Scientist: The starting design is a nanobody: EVQLVESGGGLVQPGGSLRLSCAASGFTFSDYAMGWFRQAPGQEREFVAWISSRGDKTYYSDSAKGRFTISRDNAKNTVYLQMNSLKPEDTGVYFCAKLNRERWDFTFYYSWGQGTQVTVSS

Its target is the addiction module toxin RelE from Bacteroidota: MKYTIKPLSQFMKAAKRLKKRYASFVEDYERLLDSLEANPALGTSLGNNMRKIRMGVVSKGKGKRGGLRVVTYTIIVAIEETHIYLVYIYDKSDQNNVTEAELKEILKRNNLL

How does the binder sit?

Colleague: All structures and binding effects here are predictions; no binder was made or tested. Numbering runs sequentially along each chain. In the binder's CDR3, F106 and F108 make backbone hydrogen bonds with I5 and Y3 of a target strand. Along a target helix, the binder's F47, W50 and Y59 gather around A38, while its K57 and R101 form salt bridges with the target's D34 and E37.

Scientist: Consider F108->N in CDR3. Does it raise, lower or preserve binding?

Colleague: It lowers predicted binding sharply. The phenyl ring nestles against the target's Y3, I5, E37 and P40, whereas the asparagine variant cannot be placed reliably. A small polar amide probably suits this largely nonpolar patch poorly.

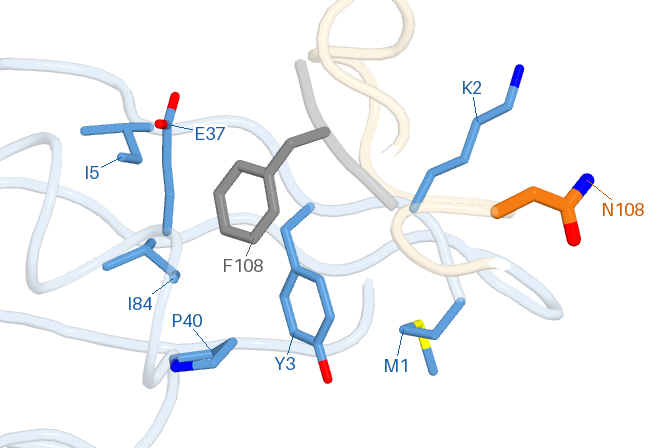
F108->N, overlaid on the earlier pose, with the old side chain gray, the new one orange and target residues including Y3, I5, E37 and P40 blue. The close-ups each come from a single predicted structure, whose polar contacts are dashed; the text goes by what most predictions agree on, which may be fewer bonds.

Scientist: After F108->R, does the binder attach better than before?

Colleague: No, it is predicted to attach far less well, with no dependable pose. Arginine is large, but its flexible, charged side chain seems a poor replacement for a ring against the target's I5 and P40.

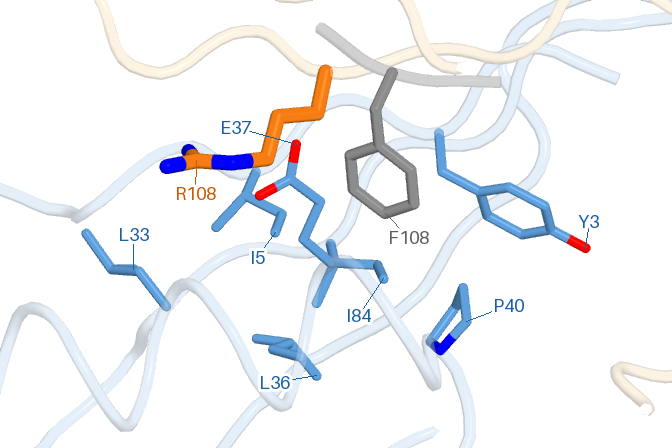
F108->R among target residues including Y3, I5, E37 and P40.

Scientist: Does the Y59->A variant bind less or more avidly than the current lead?

Colleague: Less avidly, in the prediction. This CDR2 tyrosine covers D34, S35 and A38 on the target helix. With alanine the placement is uncertain, plausibly because a methyl group cannot span that surface.

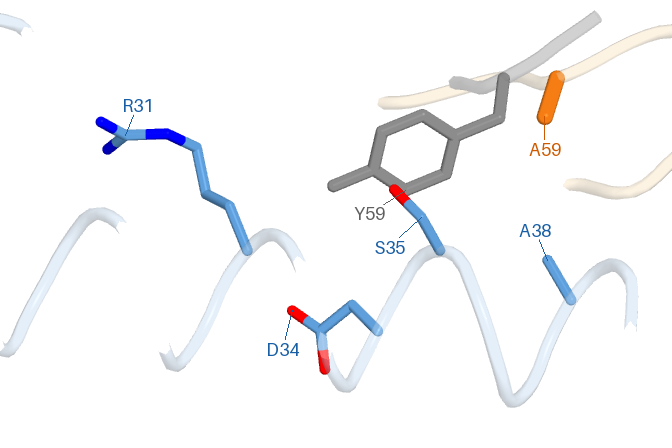
Y59->A beside target residues R31, D34, S35 and A38.

Scientist: If F108->L were the only difference from the current lead, would binding remain the same?

Colleague: No, it is expected to fall steeply, and no clear pose emerges. Leucine is nonpolar too, so the patch around the target's Y3 and I5 apparently needs the ring's size or flatness as well.

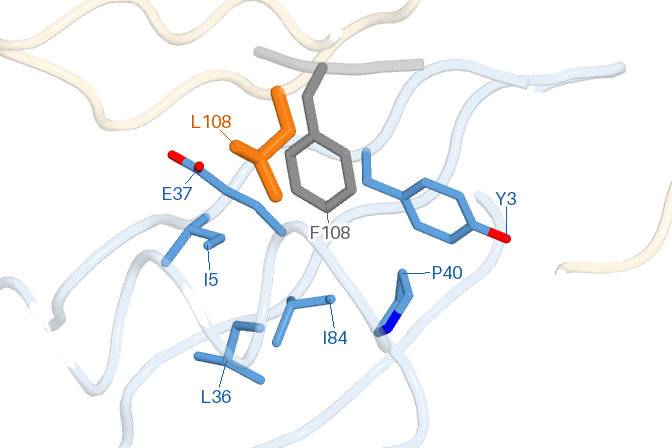
F108->L with target residues including Y3, I5, E37 and P40.

Scientist: How does binding shift, if at all, with K57->Y in CDR2?

Colleague: Predicted binding shifts upward. Lysine's salt bridge with the target's D34 gives way to a tyrosine lying against the target's R31. The binder's W50 also gains contact with D34, and its L99 with the target's E37. Broader packing along the helix may outweigh the lost charge pair. This variant becomes the current lead.

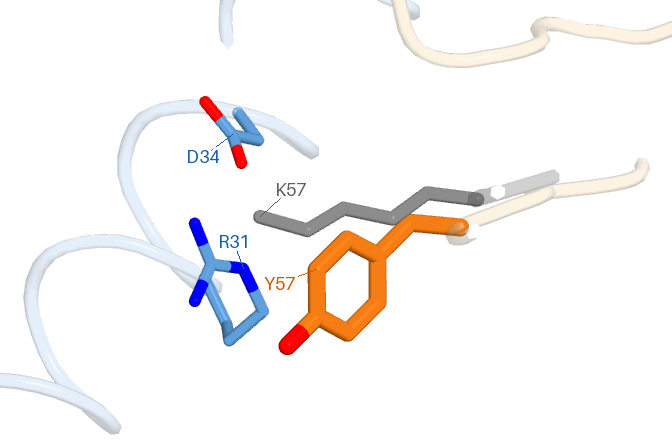
K57->Y beside target residues R31 and D34.

Scientist: Take L99->N in CDR3. Does this step raise, lower or preserve binding?

Colleague: It raises computed binding, and joins Y57 in the current lead. Both side chains rest against the target's E37, and the binder's Y110 loses its hydrogen bond to the target's A38 backbone. An amide may be a better neighbour for glutamate, but the contacts don't explain the gain.

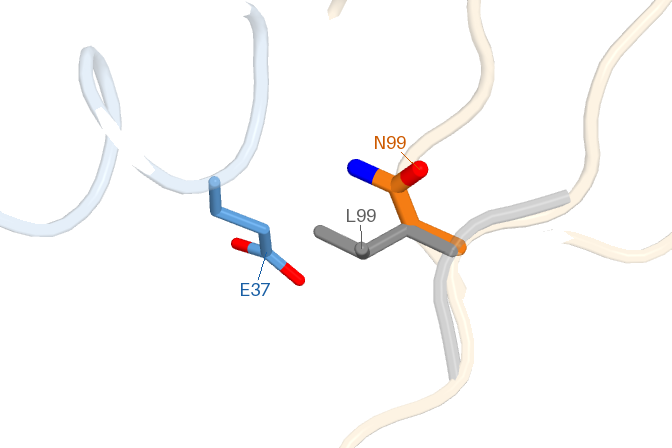
L99->N next to target residue E37.

Scientist: With W104->G, also in CDR3, does the binder attach better?

Colleague: Yes, it is predicted to attach better, and the current lead now carries G104 too. Neither residue touches the target consistently, so the contacts offer no reason. Glycine might let the loop adopt its bound shape more easily.

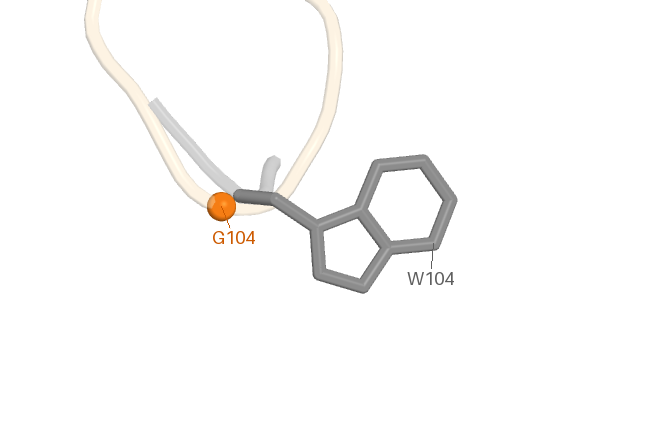
W104->G, with no target residue near enough to be drawn.

Scientist: Does the W50->K variant bind less or more avidly than that lead?

Colleague: Far less avidly, as modelled. In CDR2, tryptophan lies across the target's D34 and A38. Lysine could in principle pair with D34, yet the variant has no reliable placement, suggesting that the broad ring matters more.

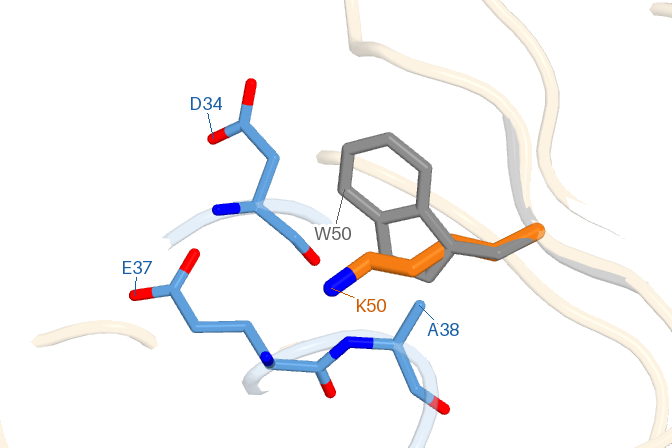
W50->K, overlaid on the earlier pose, with target residues D34, E37 and A38.

Scientist: If F108->Y were the only change, would binding stay the same?

Colleague: No, predicted binding would drop greatly, and the pose becomes uncertain. Tyrosine adds only a hydroxyl, so the space among the target's Y3, I5, E37 and P40 may lack either room or a hydrogen-bond partner for it.

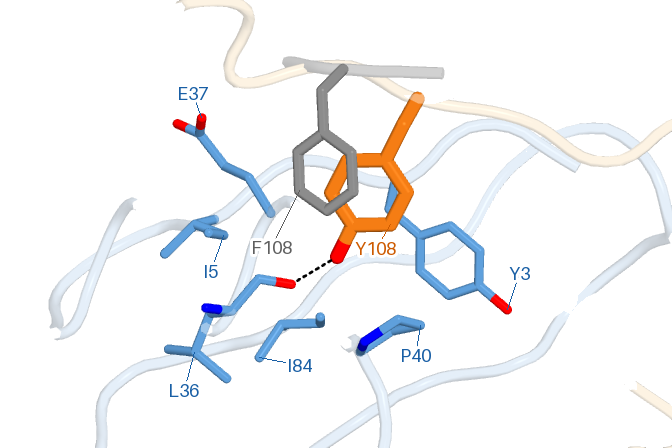
F108->Y among target residues including Y3, I5, E37 and P40.

Scientist: Which way, if any, does binding move with Y109->D in CDR3?

Colleague: Far downward, by prediction. Tyrosine leans on the target's K2, while aspartate only grazes M1 and K2. An opposite charge apparently cannot replace a ring lying along the lysine.

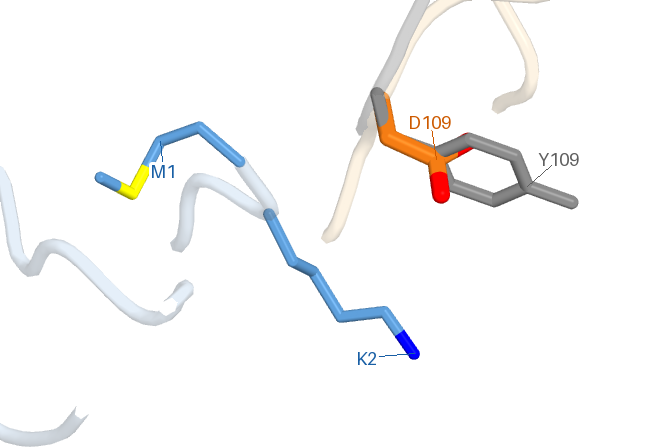
Y109->D beside target residues M1 and K2.

Scientist: Consider Y110->W, next along the loop. Is binding raised, lowered or preserved?

Colleague: Lowered, in the prediction. Tyrosine hydrogen-bonds to the target's E37 backbone and rests against its P40. Tryptophan merely brushes the target's E37 and A38, perhaps because it fits awkwardly. A new salt bridge between the binder's D105 and the target's K6 does not appear to compensate.

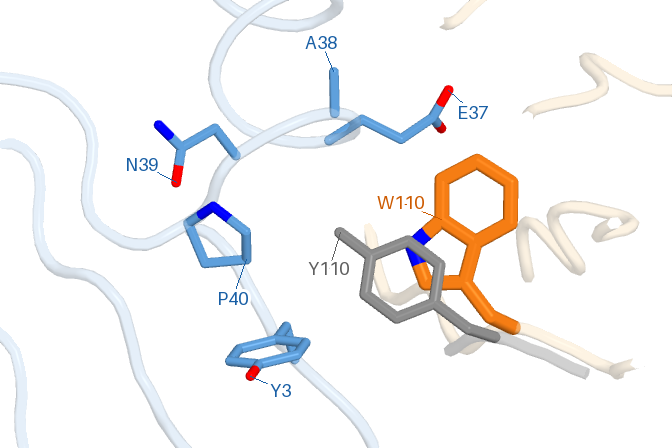
Y110->W with target residues Y3, E37, A38, N39 and P40.

Scientist: After F106->I, does the binder attach better than before?

Colleague: No, it is expected to attach much less well. Besides its backbone bond, F106 presses against the target's I5 and L33. The isoleucine variant has no trustworthy pose; its shorter, branched side chain may fail to bridge strand and helix.

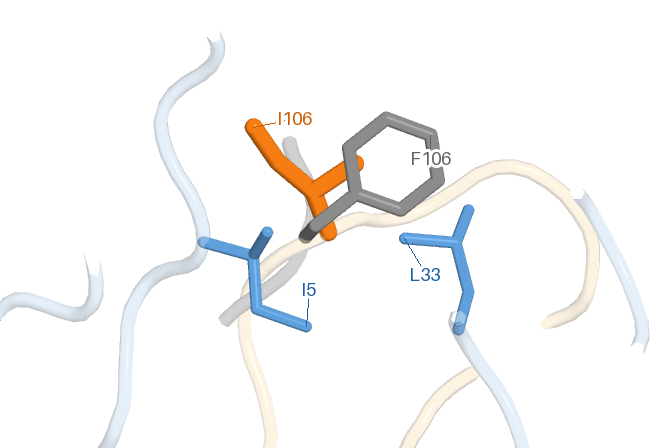
F106->I beside target residues I5 and L33.

Scientist: Does the Y110->F variant bind less or more avidly than the current lead?

Colleague: Much less avidly, as computed, with no settled pose. Only the hydroxyl is removed, which suggests that its hydrogen bond to the target's E37 backbone is an important anchor.

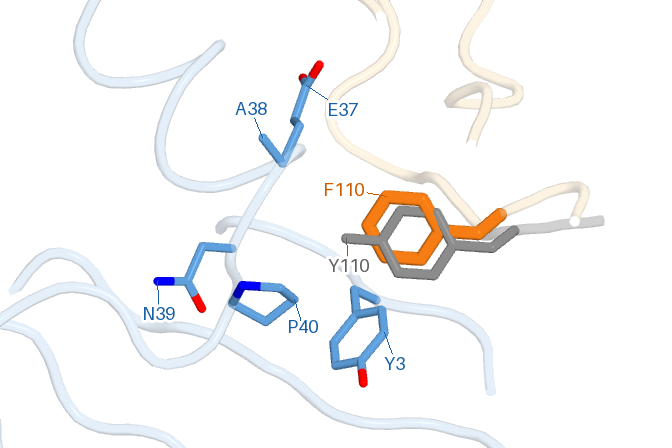
Y110->F near target residues Y3, E37, A38, N39 and P40.

Scientist: If Y110->D were the sole substitution in the current lead, would binding remain the same?

Colleague: No, modelled binding would decrease sharply, and the placement is doubtful. Aspartate cannot normally donate a hydrogen bond, and the target's E37 may repel it.

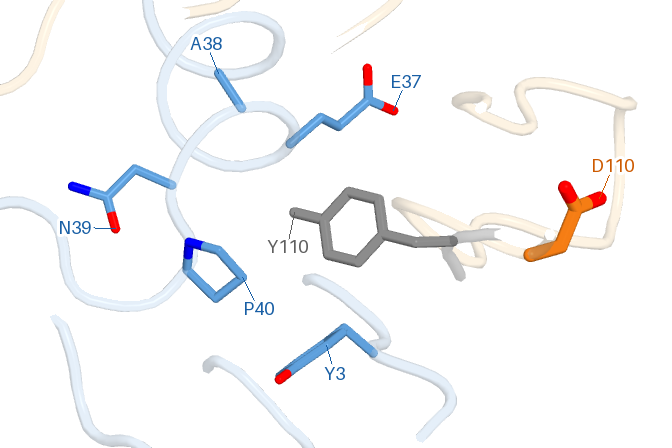
Y110->D, overlaid on the earlier pose, with target residues Y3 and E37 through P40.

Scientist: How does binding shift, if at all, with Y110->L?

Colleague: It is predicted to shift far downward, without a convincing pose. Leucine might suit the target's nonpolar P40, but it has neither tyrosine's reach nor a hydroxyl for the E37 backbone.

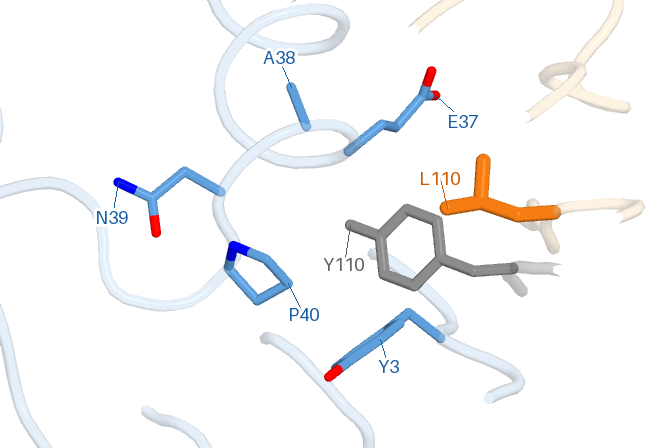
Y110->L beside target residues Y3 and E37 through P40.

Scientist: Take F106->E. Does this step raise, lower or preserve binding?

Colleague: It lowers predicted binding greatly. The backbone bond with the target's I5 survives, but the packing against I5 and L33 disappears. Strand pairing alone seems insufficient, and a carboxylate is probably ill suited to those hydrophobic neighbours.

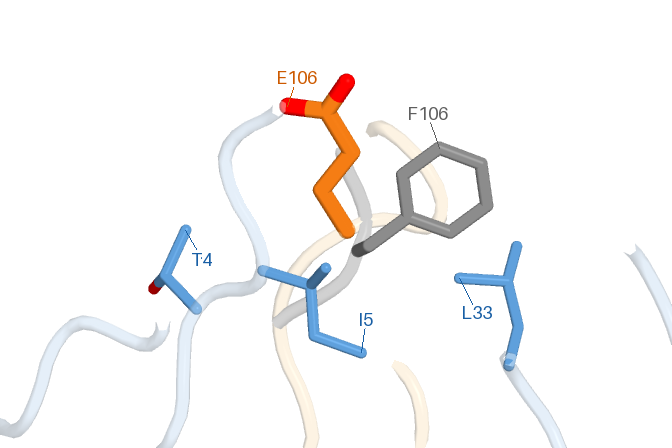
F106->E with target residues T4, I5 and L33.

Scientist: Which design ranks best overall?

Colleague: The one with K57->Y + L99->N + W104->G. It is predicted to bind far better than the start, with moderate confidence in its interface. Its sequence is: EVQLVESGGGLVQPGGSLRLSCAASGFTFSDYAMGWFRQAPGQEREFVAWISSRGDYTYYSDSAKGRFTISRDNAKNTVYLQMNSLKPEDTGVYFCAKNNRERGDFTFYYSWGQGTQVTVSS

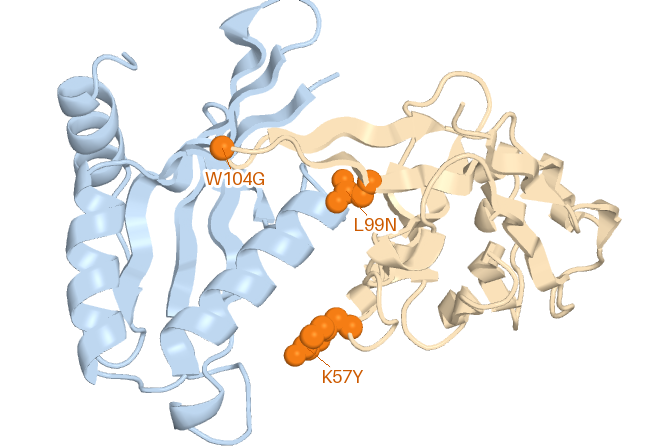
The whole final complex, with the target pale blue, the binder pale orange and the side chains that differ from the start as orange spheres.

Scientist: What does this target want from a binder?

Colleague: The predictions favor a CDR3 that pairs with the target strand and presents particular aromatic side chains: phenylalanine at 106 against the target's I5 and L33, phenylalanine at 108 against its Y3, I5, E37 and P40, tyrosine at 109 along its K2, and tyrosine at 110 bonding to its E37 backbone. Salt bridges from the binder's R101 and E102 to the target's E37 and K2 accompany these, though no step probes them.

Along the target helix from R31 to A38, they favor the broad rings of the binder's W50, Y57 and Y59. Asparagine at binder position 99 and glycine at 104 are also preferred, for less clear reasons. They disfavor trading the contacting rings for small, aliphatic or charged side chains, or treating aromatics as interchangeable: a hydroxyl is predicted to be costly to add at 108 and costly to remove at 110.